# Reshaping a minibinder against 4-hydroxybenzoyl-CoA thioesterase

The surface covered by the binder lay where a strand and its adjoining loop met the last helix and C-terminal tail of the target, a 4-hydroxybenzoyl-CoA thioesterase from Burkholderiales. It combined hydrophobic side chains, basic residues and exposed backbone.

Target sequence: MIFTVELPIRFAHCDPAGIVFYPRYFEMMNGVVEDWCAQGLECSFHEMHIARGIGLPTVHLETDFIKPAELGESLLAELIVTKLGKSSVELEICFSGQQQDVRLKARLVLVMMDLKMRKAIAIPDELRTAMLKYCEI

Starting binder, 84 residues: MEEVLKKLNEEDREFVISLYDKYVERFRGAESESELEFYYKEGLREAKRVLRARYKGEEDEIYKILAIVQQFLEDAKEEIKENR

This is the structural model for those sequences.
Amino acid sequence: MIFTVELPIRFAHCDPAGIVFYPRYFEMMNGVVEDWCAQGLECSFHEMHIARGIGLPTVHLETDFIKPAELGESLLAELIVTKLGKSSVELEICFSGQQQDVRLKARLVLVMMDLKMRKAIAIPDELRTAMLKYCEI
Amino acid sequence: MEEVLKKLNEEDREFVISLYDKYVERFRGAESESELEFYYKEGLREAKRVLRARYKGEEDEIYKILAIVQQFLEDAKEEIKENR
């Protein structure tokens, strides 16, 4: 399954020429991960951090900026799980335009953490089950 | 491993054990990390096909069992990588 969300490009995302200023893409990527946790895993960041004392920090990120996005466009964000380890999950995120033209590709590595002990832990069973639905297998 | 397997019915338990033994043997024969990853993915694909045939329309049950298989195969894959 592919997790999908629509991302309208807003004024606050852009430089004076109406082109997305590239650091804003990292904010958008984190928002996609947050939405995926809440909607796809049924475990919001609030539930993780406040109720359970666990987190899913990004420990590695690579991105290719392929084609710019402009004010007034709406991008399609797609997220899949490409690797699922004991404590880690690797994601691919793709932002595309309305004609399915790729604008950005990113690879992220996230690690499940106990926030009090500040230590990596195994991905809880119910989260692993939900993450596996987004694996290409 | 035994504690997780006890949560499964007899048919699913026998399936998971059989699949695990089959693919751990393939992992031991793998000559590269690429080949190891290939067998790991093939193990998951085989498990998904069998479970979908067994549990038509019960996606939650399919993925619950598949997550057990994934965890066992991932652990075995990583153990073999560490011993090389």
């Amino acid at each position: 399954m592919i997790f999908t969300v629509e991302l309208p490009i807003r004024f606050a995302h852009c430089d004076p020429a109406g082109i997305v200023f590239y650091p804003r893409y990292f904010e958008m990527m984190n928002g996609v991960v947050e939405d995926w946790c809440a909607q796809g895993l049924e475990c919001s960041f609030h539930e993780m951090h406040i109720a359970r004392g666990i987190g899913l920090p990004t420990v590695h990120l690579e991105t290719d900026f392929i084609k710019p996005a402009e004010l007034g466009e709406s991008l399609l964000a797609e997220l899949i799980v490409t690797k699922l380890g004991k404590s880690s999950v690797e994601l691919e995120i793709c932002f595309s335009g309305q004609q399915q033209d790729v604008r950005l590709k990113a690879r992220l590595v996230l690690v499940m953490m106990d926030l009090k002990m500040r230590k990596a832990i195994a991905i809880p069973d119910e989260l692993r089950t939900a993450m596996l639905k987004y694996c290409e297998i | 491993m035994e504690e997780v397997l006890k949560k499964l019915n007899e048919e699913d338990r026998e399936f998971v054990i059989s699949l695990y033994d089959k693919y751990v043997e393939r992992f031991r024969g793998a000559e590269s990390e690429s080949e190891l990853e290939f067998y790991y993915k093939e193990g998951l694909r085989e498990a998904k096909r069998v479970l979908r045939a067994r549990y038509k329309g019960e996606e939650d049950e399919i993925y619950k069992i598949l997550a057990i298989v994934q965890q066992f195969l991932e652990d075995a894959k990583e153990e073999i990588k560490e011993n090389r």

The binder's fourth helix made most of the contacts, through Tyr63, Leu66, Ala67, Gln70, Gln71 and Glu74, with Asp60 forming a salt bridge to target Lys133. From its third helix, Leu44 and Arg45 leaned against the target's terminal Ile137.

All structures and changes in binding described here were computed, not measured. Each trial added mutations to the template, meaning the best design up to that point.

## Trial 1: Leu66Ile and Glu74Gln

With Leu66Ile and Glu74Gln, the predicted interaction was severely undermined. Binder Leu66 had rested against target Leu132, and Glu74 against target Gly85, but the variant could not be placed reliably. Branching nearer the backbone at 66 or losing the charge at 74 could have been responsible.

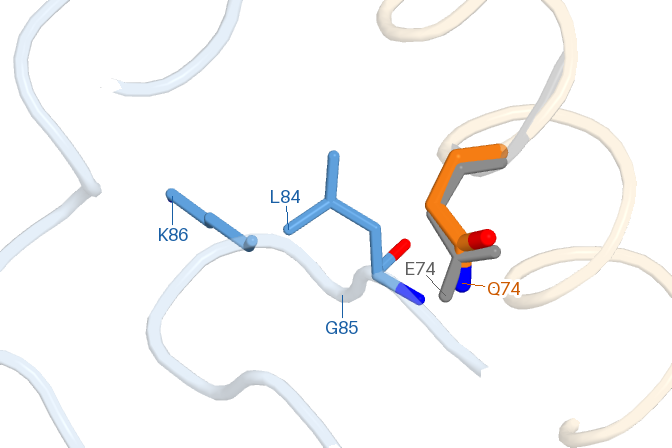
Glu74Gln, with the old side chain gray, the new one orange, and target Leu84, Gly85 and Lys86 blue. Throughout, dashed lines are the polar contacts of just the one model drawn; some don't hold up in repeat predictions, and the text doesn't count them.

## Trial 2: Glu33Asp and Tyr40Phe

Adding Glu33Asp and Tyr40Phe was expected to weaken binding. Binder position 33 made no lasting contact in either form. Tyr40 had grazed target Leu84, and phenylalanine, lacking the hydroxyl, lost that touch. Binder Lys77 also came close to target Lys83, a possible source of repulsion.

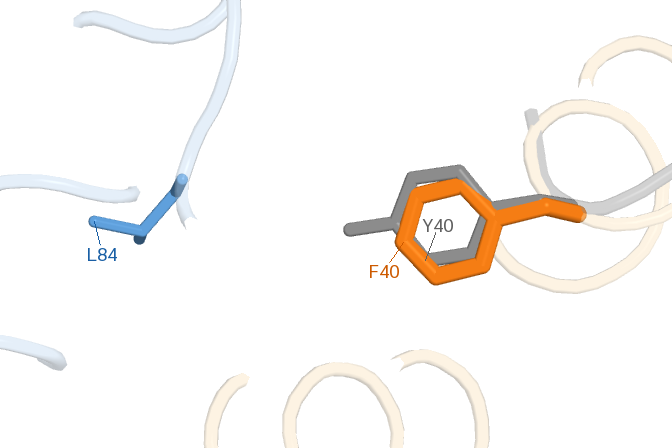
Tyr40Phe beside target Leu84.

## Trial 3: Ala67Arg and Glu74Arg

Within the binder, Ala67Arg and Glu74Arg sharply decreased predicted affinity. Ala67 had sat against target Arg128 and Thr129, and Glu74 against target Gly85; afterwards no dependable binding mode emerged. Arginine was probably too bulky at 67, and both mutations brought positive charge toward an already basic surface.

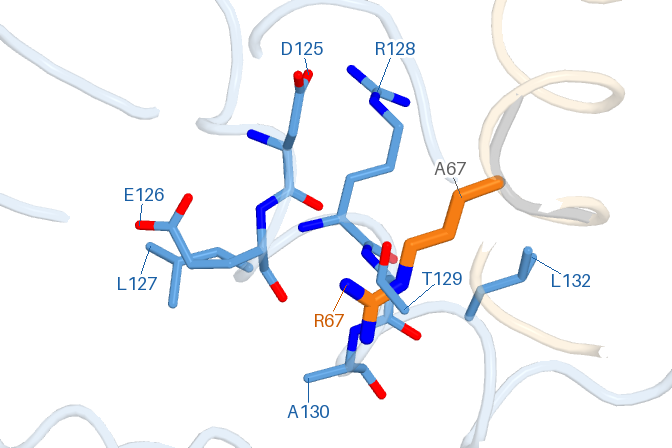
Ala67Arg laid onto the template's pose, near target Arg128, Thr129 and Leu132.

## Trial 4: Gln71Thr and Glu74Asp

Gln71Thr with Glu74Asp deserved a look, because the pair improved predicted binding, and both entered the template. Gln71 had lain against target Arg128, which threonine only brushed. Asp74 traded glutamate's contact with target Gly85 for light touches along Leu84, Gly85 and Lys86. These sparser contacts did not explain the gain, though shorter side chains may have fitted more easily.

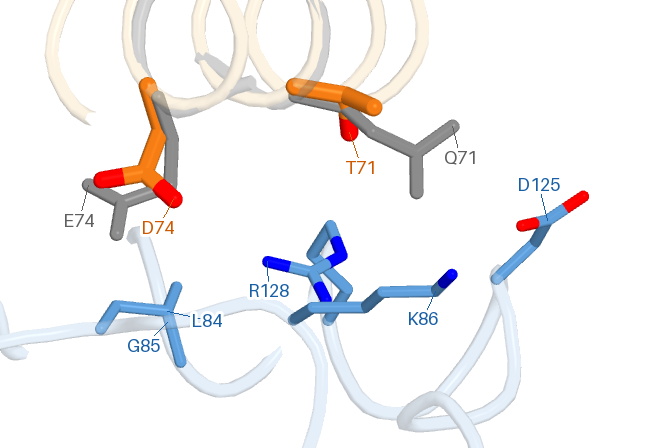
Gln71Thr and Glu74Asp with target Leu84, Gly85, Lys86, Asp125 and Arg128.

## Trial 5: Tyr63Val and Leu66Val

For Tyr63Val and Leu66Val, predicted binding went down steeply. Both original side chains had covered target Leu132, with Tyr63 also reaching target Lys133, and the variant had no well-defined position. Valine is shorter and less comfortable in a helix, so the pair may have left this hydrophobic patch poorly covered.

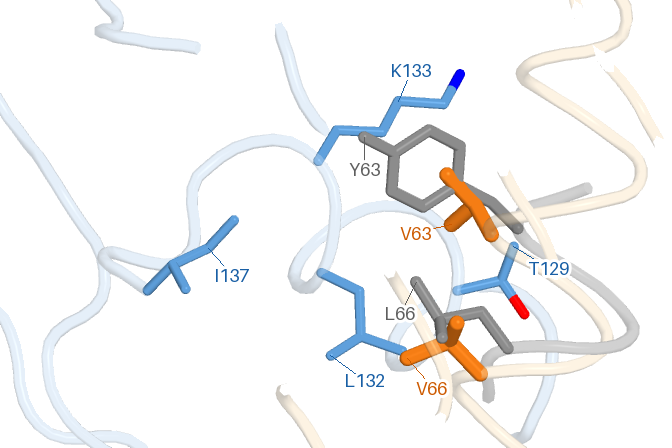
Tyr63Val and Leu66Val with target Thr129, Leu132, Lys133 and Ile137.

## Trial 6: Leu44Ser and Gln70Met

Set against the template, the Leu44Ser and Gln70Met variant was far inferior in modelled binding. Leu44 had contacted target Ile137, while Gln70 had hydrogen-bonded to target Arg128 and the Leu84 backbone. No trustworthy complex emerged, plausibly because serine offers little hydrophobic surface and methionine cannot replace an amide's hydrogen bonds.

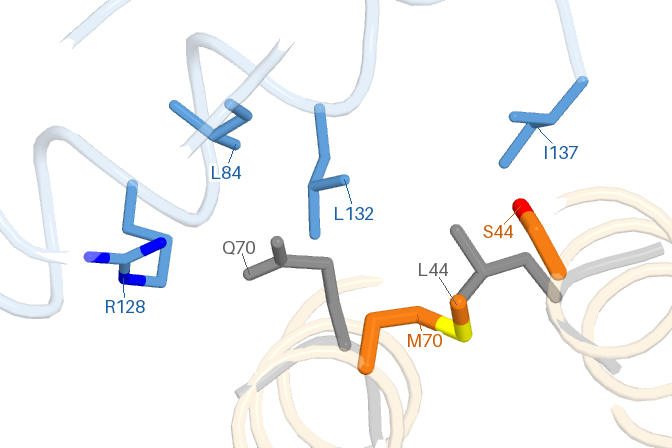
Leu44Ser and Gln70Met laid onto the template's pose, with target Leu84, Arg128, Leu132 and Ile137.

## Trial 7: Glu58Arg, Ile62Val and Gln70Asn

Through Glu58Arg, Ile62Val and Gln70Asn, the predicted interaction was reinforced, and all three were carried forward. Positions 58 and 62 had no stable target contact before or after. Asn70, one methylene shorter than glutamine, kept the hydrogen bonds to target Arg128 and the Leu84 backbone, and still touched Leu132.

Elsewhere, binder Tyr40, Lys41 and Lys48 gained hydrogen bonds to the backbone of target Leu84, Thr82 and Ile137, respectively. The shorter amide may have let the third helix approach, but its contribution was not isolated.

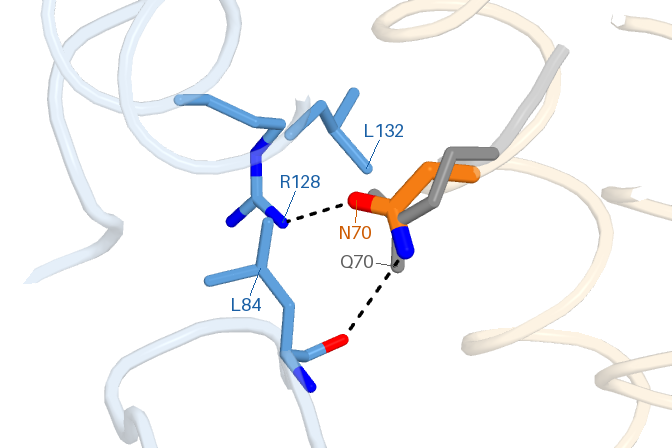
Gln70Asn with target Leu84, Arg128 and Leu132.

## Trial 8: Glu25Asp and Ser34Glu

Adding Glu25Asp and Ser34Glu was expected to leave binding about the same, and the template stood. Neither site, on the binder's second and third helices respectively, engaged the target before or after, consistent with the neutral result.

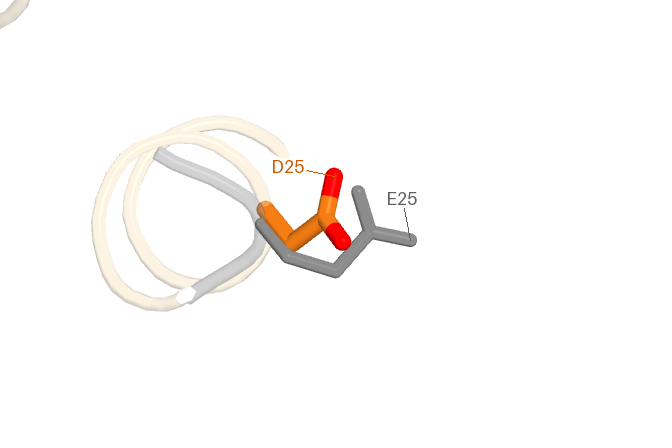
Glu25Asp, with no target residue near enough to draw.

## Trial 9: Glu37Asp and Tyr40His

Within the binder's third helix, Glu37Asp and Tyr40His decreased predicted affinity. Asp37 formed a salt bridge with target Lys83, which glutamate had only skimmed, but the shorter His40 lost tyrosine's hydrogen bond to the target Leu84 backbone.

Binder Arg45 gained a bond to the backbone of target Glu136. Against that, Lys41 lost its bond to target Thr82, and target Arg128 lost its contact with Ala67 and its bond to Asn70. The losses apparently outweighed the gains.

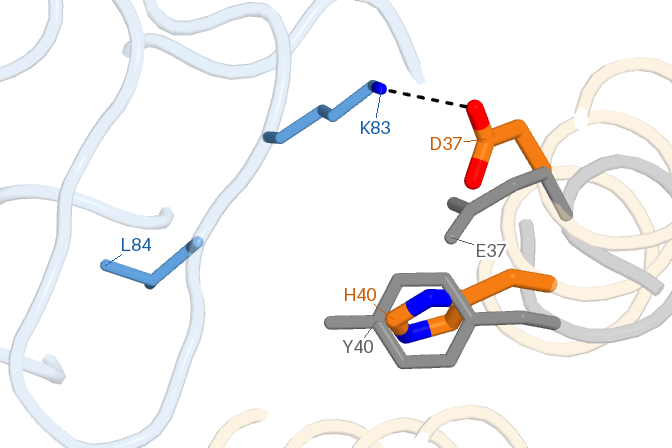
Glu37Asp and Tyr40His with target Lys83 and Leu84.

## Trial 10: Tyr63Gln, Leu66Phe and Asp74Thr

Tyr63Gln, Leu66Phe and Asp74Thr merited attention because together they greatly impaired predicted binding. In the template, Tyr63 and Leu66 covered target Leu132, while Asp74 by now lay against target Gly85 and hydrogen-bonded to the Lys86 backbone. The variant's placement was uncertain; reshaping the hydrophobic pair and removing the carboxylate could each have contributed.

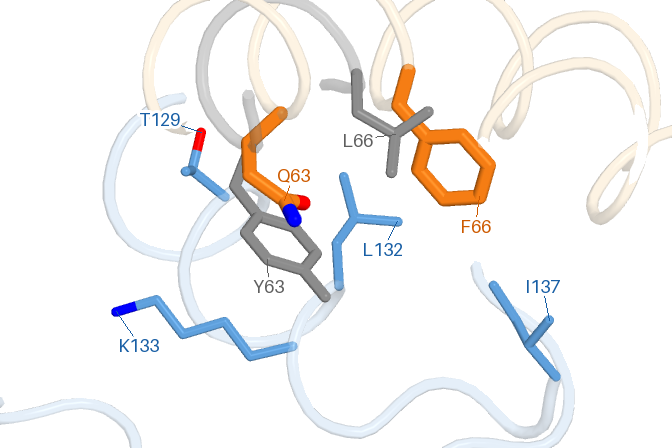
Tyr63Gln and Leu66Phe with target Thr129, Leu132, Lys133 and Ile137.

## Trial 11: Leu44Glu and Asp74Glu

With Leu44Glu and Asp74Glu, computed binding fell a long way. No reliable arrangement replaced the contacts of Leu44 with target Ile137 and of Asp74 with target Gly85 and Lys86. A carboxylate would be a poor partner for isoleucine, and the longer acid at 74 may have fitted the loop less well.

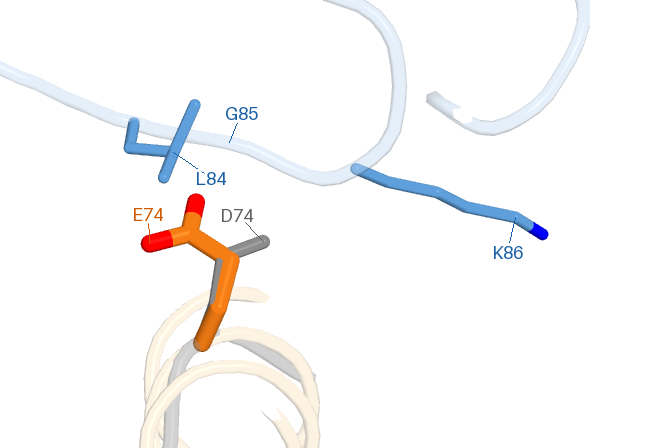
Asp74Glu laid onto the template's pose, beside target Leu84, Gly85 and Lys86.

## Trial 12: Leu44Gly, Arg45Tyr and Asn70Asp

Compared with the template, the Leu44Gly, Arg45Tyr and Asn70Asp variant was predicted to bind far less well. It had no convincing position on the target. Leu44 and Arg45 had both contacted target Ile137, and glycine removed a side chain while probably loosening the helix. Aspartate at 70 also lacked the amide hydrogen-bond donor that may have engaged the target Leu84 backbone.

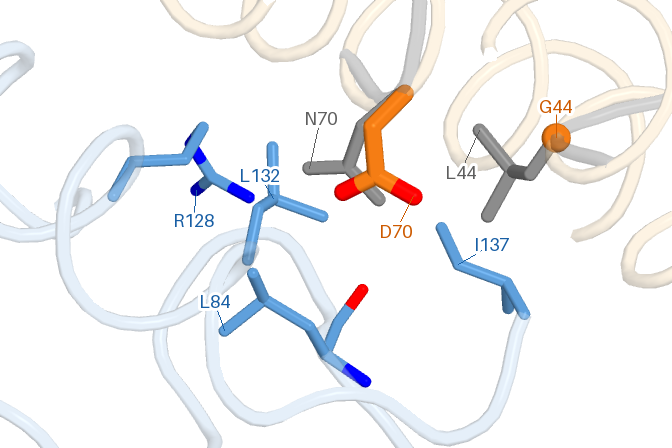
Asn70Asp and Leu44Gly laid onto the template's pose, with target Leu84, Arg128, Leu132 and Ile137.

## Trial 13: Arg45Glu and Ala67Lys

Owing to Arg45Glu and Ala67Lys, the modelled interaction was badly undermined. Arg45 had leaned on target Ile137 and Ala67 on target Arg128, but the new contacts could not be assigned. As in trial 3, a long cation at 67 suggested crowding and repulsion, although the charge reversal at 45 could also have mattered.

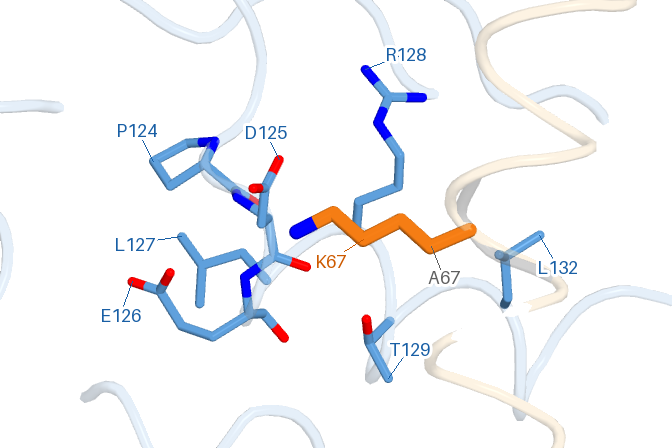
Ala67Lys laid onto the template's pose, near target Asp125, Arg128, Thr129 and Leu132.

## Trial 14: Asn70His and Lys77Ile

Adding Asn70His and Lys77Ile was expected to make binding much weaker. His70 kept the backbone bond to target Leu84 and the contact with Leu132, but lost the bond to Arg128. Position 77 had no persistent contact either way.

Binder Lys41 lost its bond to target Thr82, and Asp74 let go of target Gly85 and Lys86, although binder Asp75 gained a salt bridge to Lys86. The bulkier ring may have shifted the whole interface.

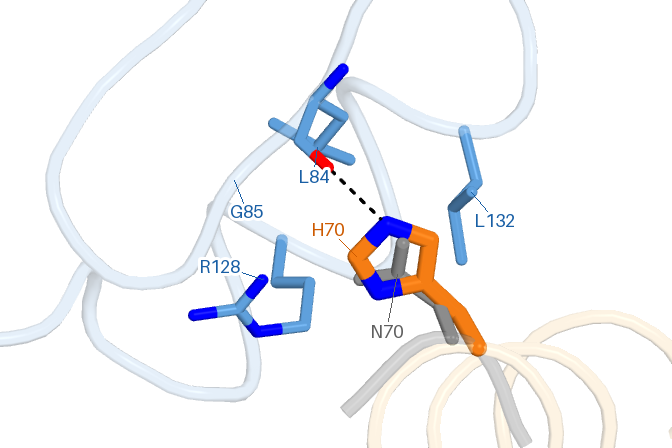
Asn70His with target Leu84, Gly85, Arg128 and Leu132.

## Trial 15: Asp74Thr and Lys77Arg

Within the binder's fourth helix, Asp74Thr and Lys77Arg greatly decreased predicted affinity. Thr74 lay against target Gly85 and Lys86 without aspartate's backbone hydrogen bond, and Arg77 gained only glancing contact with target Lys83 through Gly85. Binder Asn70 also lost its bond to target Leu84, suggesting that the disturbance reached the neighbouring helical turn.

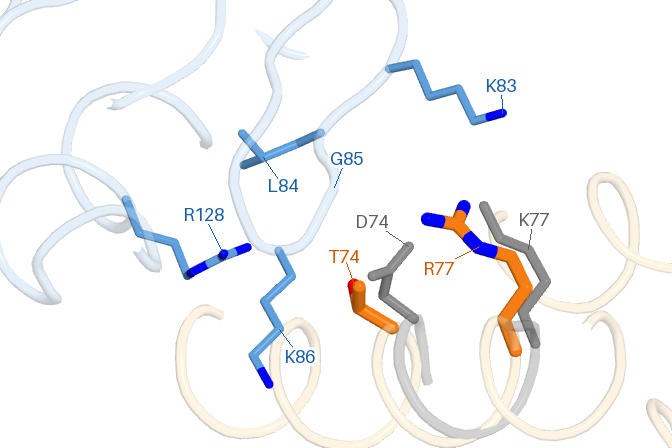
Asp74Thr and Lys77Arg with target Lys83 through Lys86 and Arg128.

## Trial 16: Gly29Gln and Phe72Ile

Gly29Gln with Phe72Ile deserved a look, because the pair improved computed binding, and both joined the template. Neither position held a target contact before or after, but binder Lys7 gained a salt bridge to target Asp125. Replacing glycine may have steadied the second helix, or isoleucine may have altered how the fourth sat in the bundle; the contacts could not say which.

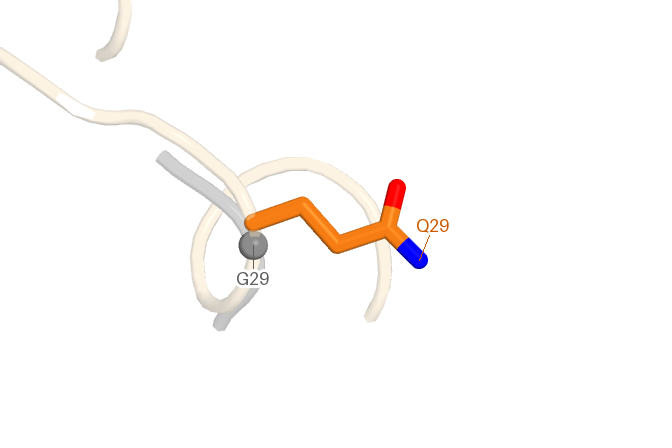
Gly29Gln, with no target residue near enough to draw.

## Trial 17: Lys41Ile and Asp74Gln

For Lys41Ile and Asp74Gln, predicted binding dropped sharply. Lys41 had bonded to the target Thr82 backbone and Asp74 had rested on target Gly85, whereas the variant found no clear seat. Isoleucine's side chain cannot donate that bond, and glutamine added length and removed charge beside the loop; either could have hurt.

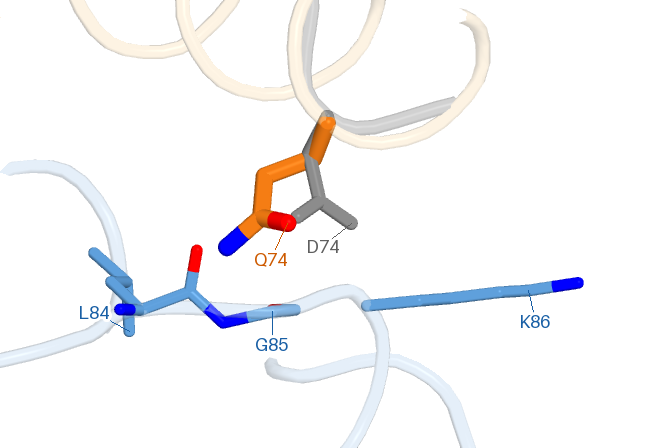
Asp74Gln laid onto the template's pose, beside target Leu84, Gly85 and Lys86.

## Trial 18: Leu36Met and Asp74Glu

Set against the template, the Leu36Met and Asp74Glu variant was inferior in predicted binding. Position 36 stayed out of regular contact, and Glu74 touched target Gly85 as aspartate had, so the contacts offered no explanation. A preference for the shorter acid would agree with trials 4 and 11.

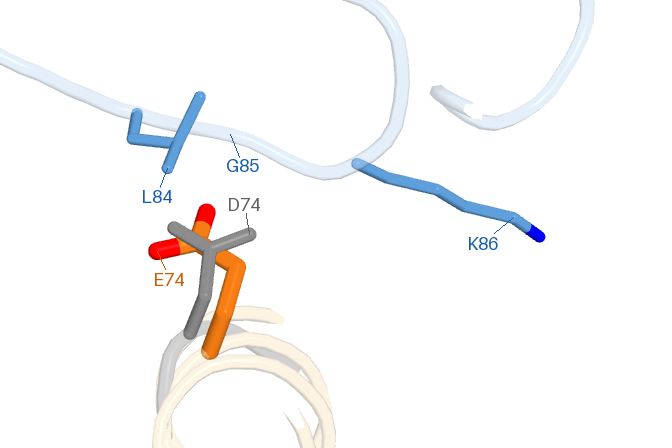
Asp74Glu with target Leu84, Gly85 and Lys86.

## Trial 19: Lys6Ala and Ser18Ala

With Lys6Ala and Ser18Ala, the predicted interaction was essentially undisturbed, and the template was kept. These sites on the binder's first and second helices made no sustained target contact in either form, so trimming them presumably took little from the interface.

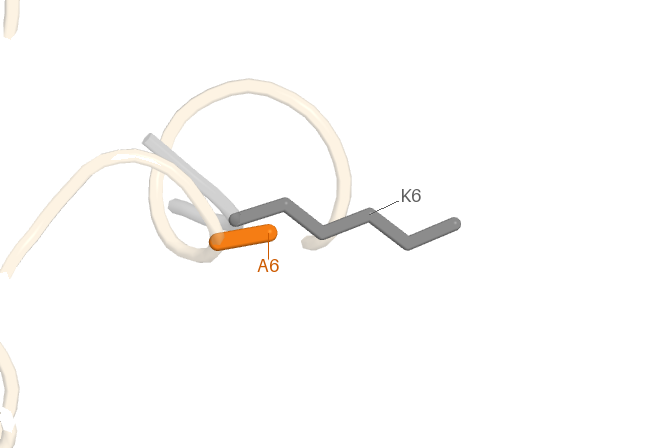
Lys6Ala, with no target residue near enough to draw.

## The resulting design and what the target favored

The best design came from trial 16 and was predicted to bind far better than the start. It carried Gly29Gln, Glu58Arg, Ile62Val, Gln70Asn, Gln71Thr, Phe72Ile and Glu74Asp, and its interface was modelled with confidence.

Final sequence: MEEVLKKLNEEDREFVISLYDKYVERFRQAESESELEFYYKEGLREAKRVLRARYKGREDEVYKILAIVNTILDDAKEEIKENR

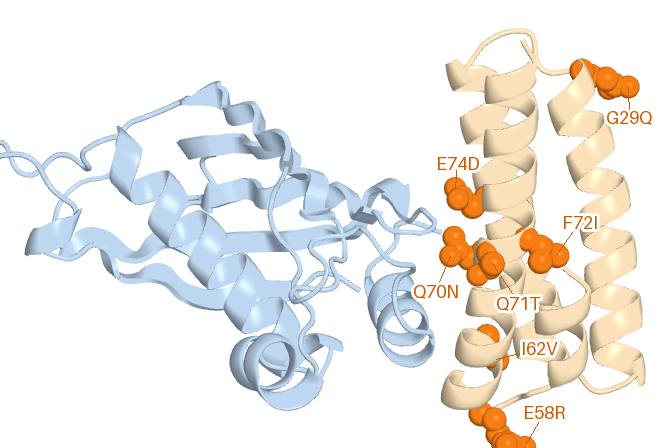
The whole final complex, with the target pale blue, the binder pale orange and side chains differing from the start as orange spheres.

Because mutations always came in groups, preferences at single positions remained inferences. The predictions favored a hydrophobic centre, with binder Tyr63 and Leu66 over target Leu132, Leu44 and Arg45 against target Ile137, and a small Ala67 beside target Arg128 and Thr129.

Around it, they favored polar side chains that reached the target's backbone: Tyr40 to Leu84, Lys41 to Thr82, Lys48 to Ile137, and a short amide, Asn70, linking target Leu84 and Arg128. A short acid suited binder position 74 beside the target's Gly85 loop, and binder Lys7 complemented target Asp125.

The predictions argued against long cations at 67, polar residues or glycine at 44, reshaping the pair at 63 and 66, removing the tyrosine hydroxyl at 40, and giving up the amide at 70 or the aspartate at 74. They favored keeping the backbone hydrogen bonds over trading them for new salt bridges.